Researcher: The target is a CopG family transcriptional regulator from Myxococcia, possibly one domain of it.
Target sequence: MPKHQRKLRIYISADALALLKHLDYPCSEEVLASAKRVEGLEDEGMDYELSGTRDDFESLAGWVAGDANHADRRQKRKLALLLALSDALEAVL
Starting VH and VL: VH: EVQLLESGGGLVQPGGSLRLTCATSGFTFRNYIESWVRQAPGKGLEWVSSYRLLYRRTYYADSVKGRFTISRDNSKSTLSLHMNSLRAEDSALYFCAKLMVVPGEPKETDSWGQGTLVTVSS VL: DIQMTQSPSTLSASVGDRVTITCRASQSINYRLAWYQQKPGKAPKLLIYTADYLESGVPSRFSGSGSGTEFTLTISSLQPDDFATYYCQHRRRGKWTFGQGTKVEIK

Modelled complex:
Amino acid sequence: MPKHQRKLRIYISADALALLKHLDYPCSEEVLASAKRVEGLEDEGMDYELSGTRDDFESLAGWVAGDANHADRRQKRKLALLLALSDALEAVL
Amino acid sequence: EVQLLESGGGLVQPGGSLRLTCATSGFTFRNYIESWVRQAPGKGLEWVSSYRLLYRRTYYADSVKGRFTISRDNSKSTLSLHMNSLRAEDSALYFCAKLMVVPGEPKETDSWGQGTLVTVSS
Amino acid sequence: DIQMTQSPSTLSASVGDRVTITCRASQSINYRLAWYQQKPGKAPKLLIYTADYLESGVPSRFSGSGSGTEFTLTISSLQPDDFATYYCQHRRRGKWTFGQGTKVEIK
């Protein structure tokens, strides 16, 4: 088959992964199940690789951007994690 | 402390080609964006192209897609912009920029070169 | 594609004035907006990212605000070093878009 079904990959922190698990977006089950620990990126603040289809990542990016747009600015840590997630997803889409 | 130095600008006829290079210091970080941004005399900033090293992804402005190619030589830490089918509207000062994104912290850091001038004139 | 429109295009002000520059996006861009300062003959310098986060080393008289489609850069008390051109900038899917710029001139 052509490569249209290829999985995309992003790198995120442990805290960002924990937030994604907590938010439990409808499109995230397979993406979260794909999580595997990576080494060599700790000084860049990245602990895990997530894999997903383009469709799943597109849907996830939409949910993350929506939550970032409506986030309480006083929740600076949560907002920073949402923005980091959005950046990672947008880099591969 | 990052230092960026652009080179390769010059005078070229319409339809011609040029190769710009940006010499960069090596980083230990891989999550950054390397970009070309241009500015015509007396005009504003216009993004041209980016390379995302961690993901090995390239991005182009619609105005240059198909004519310009961005590439990176990791062994020499150089970023290149190959420009083909040049037009008068491509005349500008071309900046190289490097933006480090730190996941989990709400801050960014940028570095810019001083630019290399491209003039497309018949 | 998303267009970024700045207003005003040119602004005359005196040292000590409060200066406000506005950037409007053609579509919602959430908080993904940056502000840059550029002086003649120099490369741009990042001031504000993520709409309201101040870059390290930037004086506190600079502040950003807004979300969605309307964003503002404010200089609370203009200093001689602040006469420059200011650009808003958005990034999405690896693409960058700059506003047309706002030149702040001495009155």
Every pose and every ranking discussed here is computed by a structure prediction model; no assay has measured any of it. Residues are numbered sequentially along each chain. Take VL R32H first, in CDR-L1. How does it fare?

Modeller: It underperforms the reference by a wide margin in silico, so the starting design remains the reference. There, VL R32 lies against the target's D87. With H32 the model no longer settles on a confident pose. A likely reason is charge: arginine is reliably positive beside that acid, while histidine is mostly neutral.

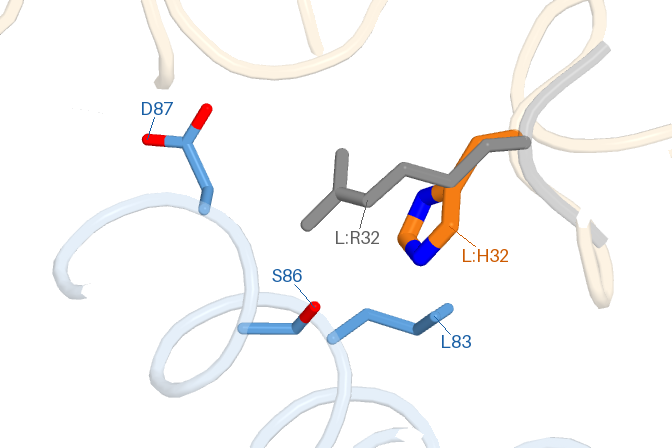
VL R32H laid onto the reference pose, with the target's L83, S86 and D87; old side chain gray, new one orange, target blue. The close-ups each come from a single predicted structure, whose polar contacts are dashed; the text counts only contacts that most of the models share.

Researcher: Next is VH N31Q, in CDR-H1. What does one extra carbon in the side chain do?

Modeller: This variant falls far below the reference in silico, and the change is dropped. VH N31 makes a hydrogen bond from its backbone to the target's E44 and touches M46. With Q31, confidence in the placement is lost. The two side chains share the same polarity, so the extra length may be what disturbs this spot, but the contacts don't explain so large a drop.

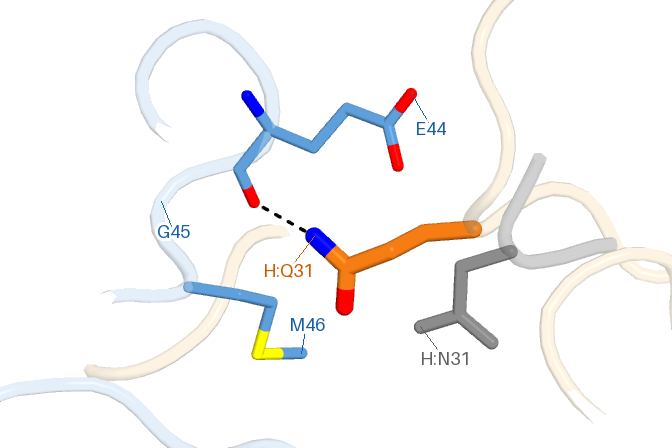
VH N31Q, with the target's E44, G45 and M46.

Researcher: Now a pair: VH P103K in CDR-H3 plus VL D52K in CDR-L2.

Modeller: Together they underperform heavily in silico, and the reference stands. VH P103 rests on the target's M46, and VL D52 forms a salt bridge with R73. Neither contact can be read in the variant, which has no reliable pose. K52 would set positive against positive at R73, a plausible cause, but the pair doesn't show which change does the harm.

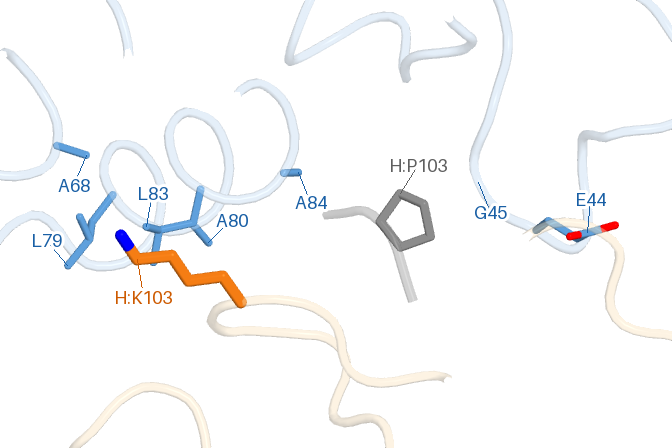
VH P103K laid onto the reference pose, with the target's E44, G45, A68, L79, A80, L83 and A84.

Researcher: And VH Y55Q, in CDR-H2?

Modeller: It ranks far below the reference in silico and isn't kept. VH Y55 covers the target's I10, Y11, A91 and V92, and its side chain hydrogen-bonds to the backbone of Y11. Q55 leaves the model without a trustworthy pose. Glutamine can still hydrogen-bond, so the loss of the aromatic ring over a largely nonpolar patch is the likelier problem.

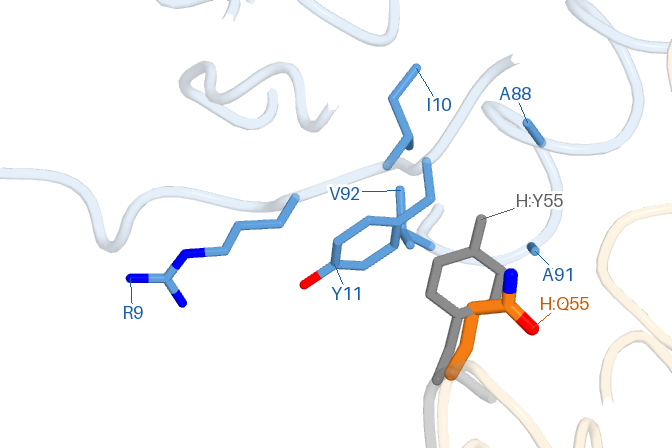
VH Y55Q, with the target's R9, I10, Y11, A88, A91 and V92.

Researcher: Consider VH R57F, also in CDR-H2, plus VL D52E.

Modeller: This variant underperforms by a large margin in silico; the reference is unchanged. The side chain of VH R57 hydrogen-bonds to the backbone of the target's V92 and lies along that residue, despite the like charge of R54 nearby. Phenylalanine can't make that bond. VL D52E keeps the negative charge that pairs with R73, so R57F is the easier suspect, though the pair can't prove it. No confident pose emerges to settle the matter.

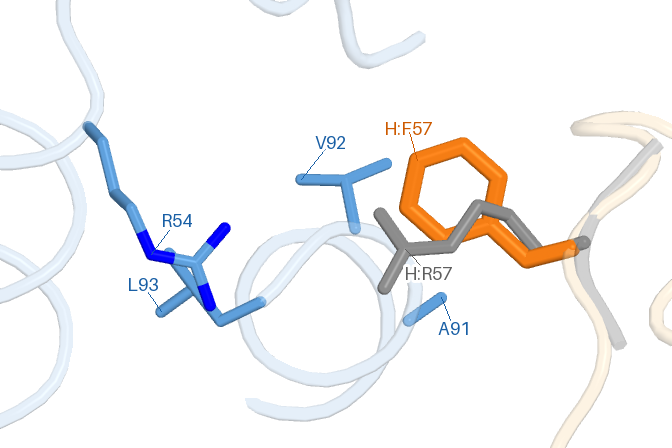
VH R57F, with the target's R54, A91, V92 and L93.

Researcher: What about two more CDR-H2 changes, VH L54S plus VH Y59F?

Modeller: In silico the pair does far worse than the reference, which stays in place. VH L54 touches the target's Y11 and M46, while the side chain of VH Y59 hydrogen-bonds to the backbone of A91. Serine offers little nonpolar surface, and phenylalanine lacks the hydroxyl. Either loss could matter; the model finds no dependable placement, and the two effects can't be separated.

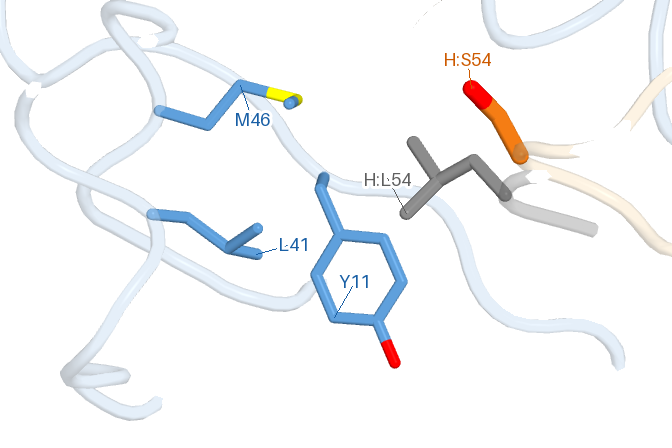
VH L54S laid onto the reference pose, with the target's Y11, L41 and M46.

Researcher: Then VH F29S in CDR-H1 plus VL R93Y in CDR-L3.

Modeller: Another wide shortfall in silico, so neither change is carried forward. VH F29 lies against the target's E44. VL R93 does more: salt bridges to E58 and E90, a backbone hydrogen bond to E90, and contact with L93. Tyrosine brings no positive charge to those two acids, which may weigh heavily, but this pair alone can't assign the blame.

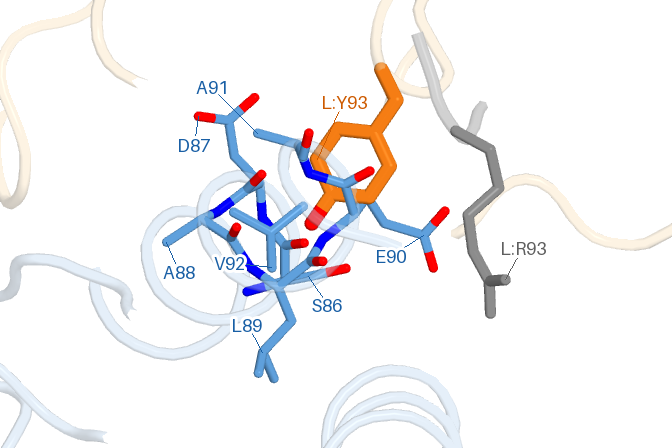
VL R93Y laid onto the reference pose, with the target's S86, D87, A88, L89, E90, A91 and V92.

Researcher: VH R30V plus VH Y55A, in CDR-H1 and CDR-H2?

Modeller: The variant underperforms in silico, again by a wide margin, and the reference holds. VH R30 has a salt bridge and a backbone hydrogen bond to the target's E44, and its side chain bonds to the backbone of G40. Valine can't supply the charge, and alanine removes the ring of Y55. Y55Q fails on its own, so Y55A may suffice here, but R30V isn't cleared.

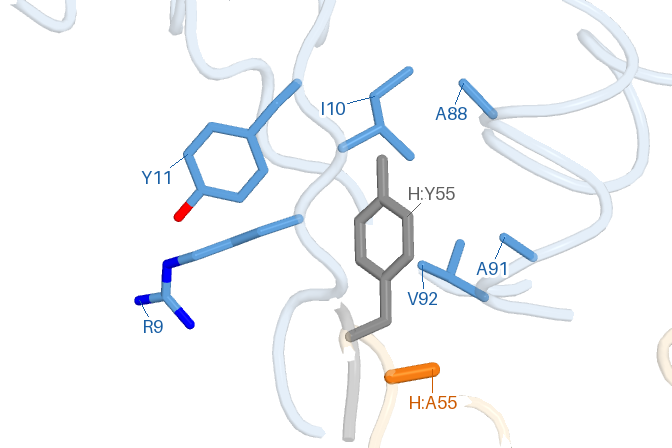
VH Y55A, with the target's R9, I10, Y11, A88, A91 and V92.

Researcher: Let's look at VL R93I by itself.

Modeller: On its own it drops far below the reference in silico, and R93 is retained. The pose is no longer confident. Isoleucine is uncharged, so it can't replace the salt bridges to the target's E58 and E90; that is the probable cause.

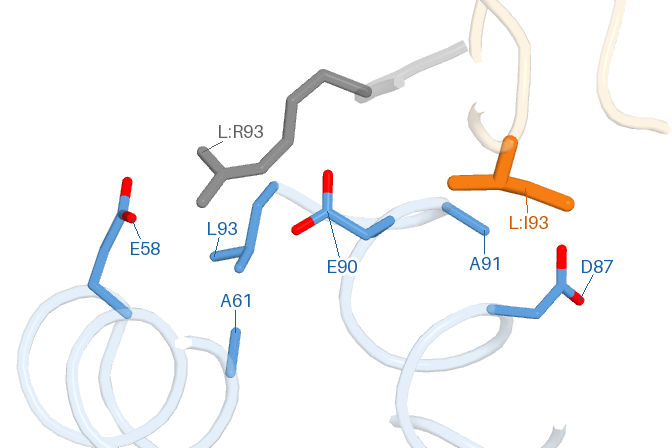
VL R93I laid onto the reference pose, with the target's E58, A61, D87, E90, A91 and L93.

Researcher: And VL R93H, now with VL D52R?

Modeller: It underperforms plainly in silico, though less severely, and the reference stays. This time a pose survives. R52 hardly meets the target's R73, where D52 had a salt bridge, and H93 touches E90 without a salt bridge to E90 or E58. VL Y31 gains L79 and VL Y53 gains K76, evidently too little to compensate. Lost charge pairing at both positions is the simplest reading, with the shares unknown.

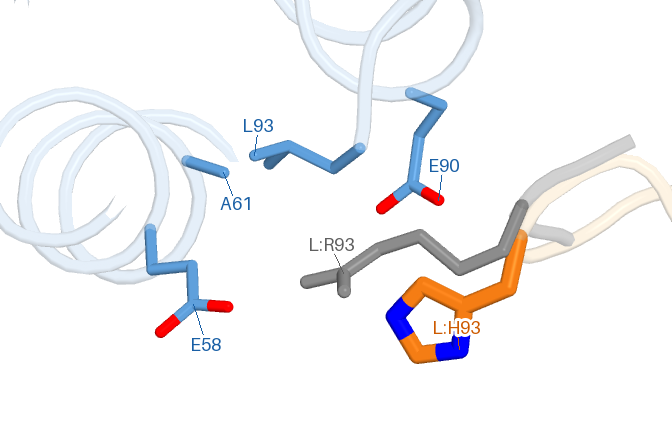
VL R93H, with the target's E58, A61, E90 and L93.

Researcher: VL Y31F, in CDR-L1, removes a single hydroxyl. What follows?

Modeller: The variant clearly outperforms the reference in silico and becomes the new reference. Y31 sits on the target's A68, N69 and R73; F31 sits on A65, A68 and L83. Losing the polar hydroxyl probably suits this more nonpolar set. Elsewhere, VH V101 gains D87 and VL Y53 gains L79, while VH P103 loses M46.

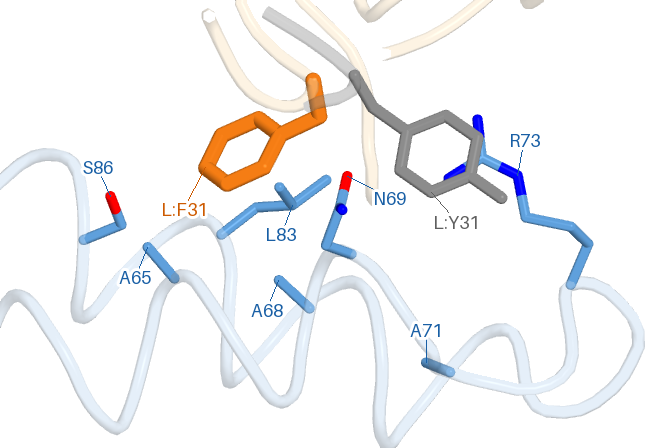
VL Y31F, with the target's A65, A68, N69, A71, R73, L83 and S86.

Researcher: On that reference, try VH E105V in CDR-H3.

Modeller: It underperforms plainly in silico, so E105 stays. E105 only grazes the target's A80, whereas V105 settles on A91 and the whole pose shifts. VH Y55 then loses I10 and its bond to the backbone of Y11, and VH V101 loses D87. The new nonpolar contact seems to come at the expense of better ones.

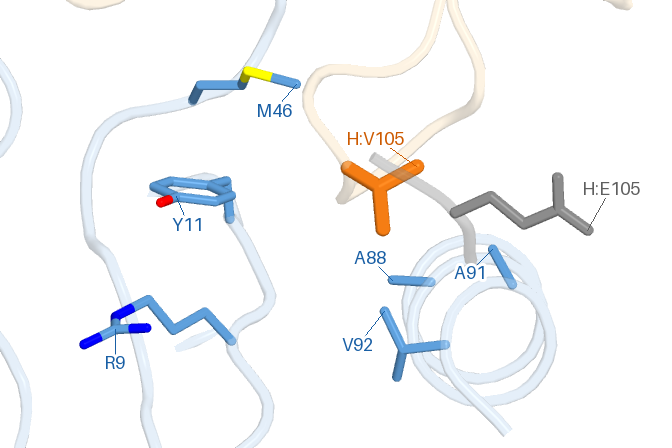
VH E105V, with the reference binder laid onto the variant's pose and the target's R9, Y11, M46, A88, A91 and V92.

Researcher: Now VH L54R plus VH G104K, in CDR-H2 and CDR-H3.

Modeller: The pair lands far below the reference in silico and is set aside. L54 contacts the target's Y11 and M46; G104 scarcely reaches A80. Replacing L54 with a charged side chain probably costs nonpolar contact, but G104K could contribute too, and there is no confident pose to consult.

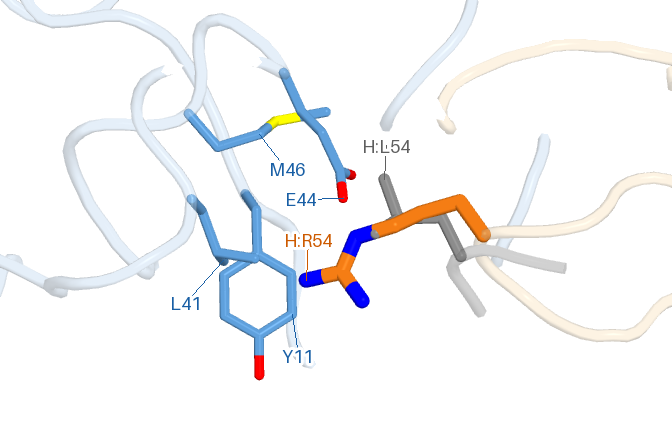
VH L54R, with the target's Y11, L41, E44 and M46.

Researcher: VH F29S returns, this time with VH P106Y in CDR-H3.

Modeller: This variant plainly outperforms in silico and becomes the reference. S29 makes only slight contact with the target's D43 and E44, and VH N31 loses its backbone bond to E44. P106 touches L79 and A80, while Y106 reaches A80, L83 and A84; VL Y53 also gains L83. The larger aromatic side chain likely helps on this nonpolar surface, though F29S came with it and the credit can't be divided.

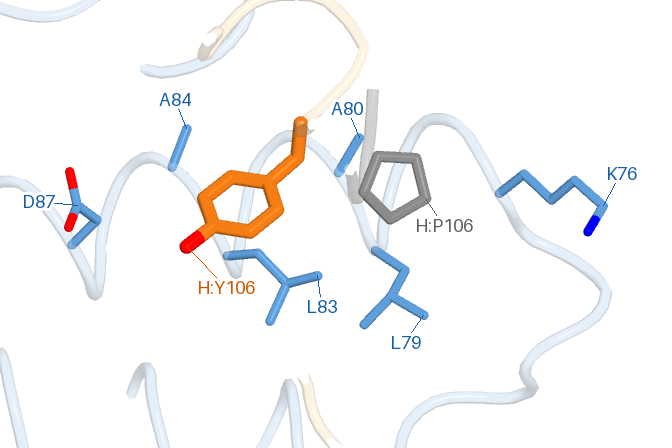
VH P106Y, with the target's K76, L79, A80, L83, A84 and D87.

Researcher: Building on that, VH G104E plus VL Y53M, in CDR-H3 and CDR-L2?

Modeller: The pair outperforms the reference in silico by a plain margin, and both changes are kept. E104 gains a backbone hydrogen bond to the target's R77, and its negative charge should at least be compatible with that arginine. M53 keeps Y53's contacts with L79 and L83, as a flexible nonpolar side chain can. VL R93 loses its packing on E90. Which change matters more is unresolved.

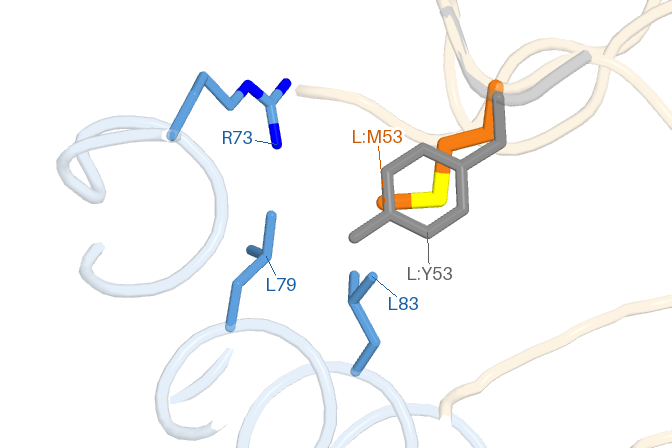
VL Y53M, with the target's R73, L79 and L83.

Researcher: From there, VH Y106H plus VL R93I.

Modeller: It underperforms by a wide margin in silico, and the reference stands. Y106 covers the target's A80, L83 and A84; R93 holds E90 through a salt bridge and a backbone bond, and touches L93. The variant has no confident pose. R93I failed alone in the earlier reference, so losing the positive charge is probably enough, but Y106H may add to the damage.

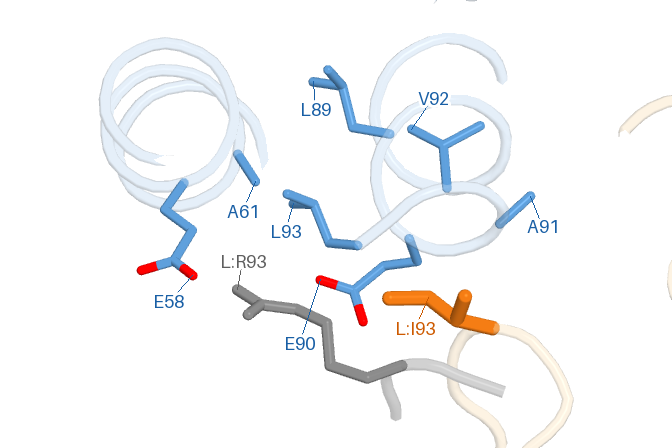
VL R93I laid onto the reference pose, with the target's E58, A61, L89, E90, A91, V92 and L93.

Researcher: Which design ends up on top?

Modeller: The one carrying VH F29S, G104E and P106Y with VL Y31F and Y53M. It outperforms the starting design by a wide margin in silico, with a confident predicted interface.
Final VH and VL: VH: EVQLLESGGGLVQPGGSLRLTCATSGFTSRNYIESWVRQAPGKGLEWVSSYRLLYRRTYYADSVKGRFTISRDNSKSTLSLHMNSLRAEDSALYFCAKLMVVPEEYKETDSWGQGTLVTVSS VL: DIQMTQSPSTLSASVGDRVTITCRASQSINFRLAWYQQKPGKAPKLLIYTADMLESGVPSRFSGSGSGTEFTLTISSLQPDDFATYYCQHRRRGKWTFGQGTKVEIK

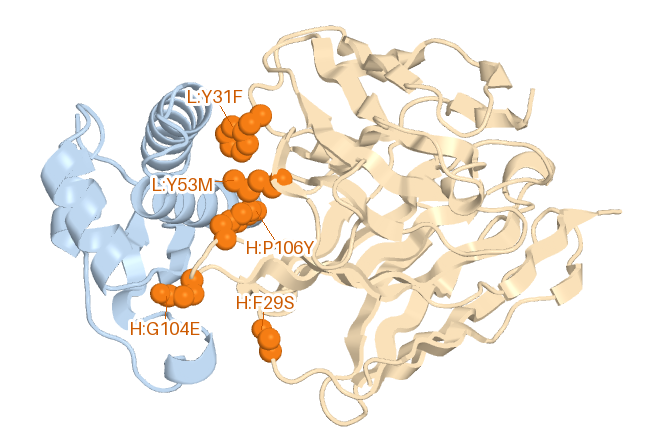
The whole final complex, target pale blue and binder pale orange, with the side chains that differ from the start as orange spheres.

Researcher: So what does this target want from a binder?

Modeller: The predictions favor positive charge facing the target's acids: VL R93 at E90 and VL R32 near D87 have the clearest support, since changing either alone is costly. VH R30 at E44 fits the pattern but was only tested in a pair. They also favor an aromatic ring at VH Y55, over I10, Y11, A91 and V92. Around A65, A80 and L83, nonpolar contact pays: VL F31 is supported on its own, VH Y106 and VL M53 only within pairs.

VH L54, R57 and Y59 are best left alone, though each was changed only alongside something else. The same caution covers VL D52, whose acid pairs with R73. VH N31 tolerates not even glutamine, for reasons the contacts leave open. What to avoid is uncharged side chains at VL 93, loss of the ring at VH 55, and a nonpolar swap at VH E105, which shifts the pose.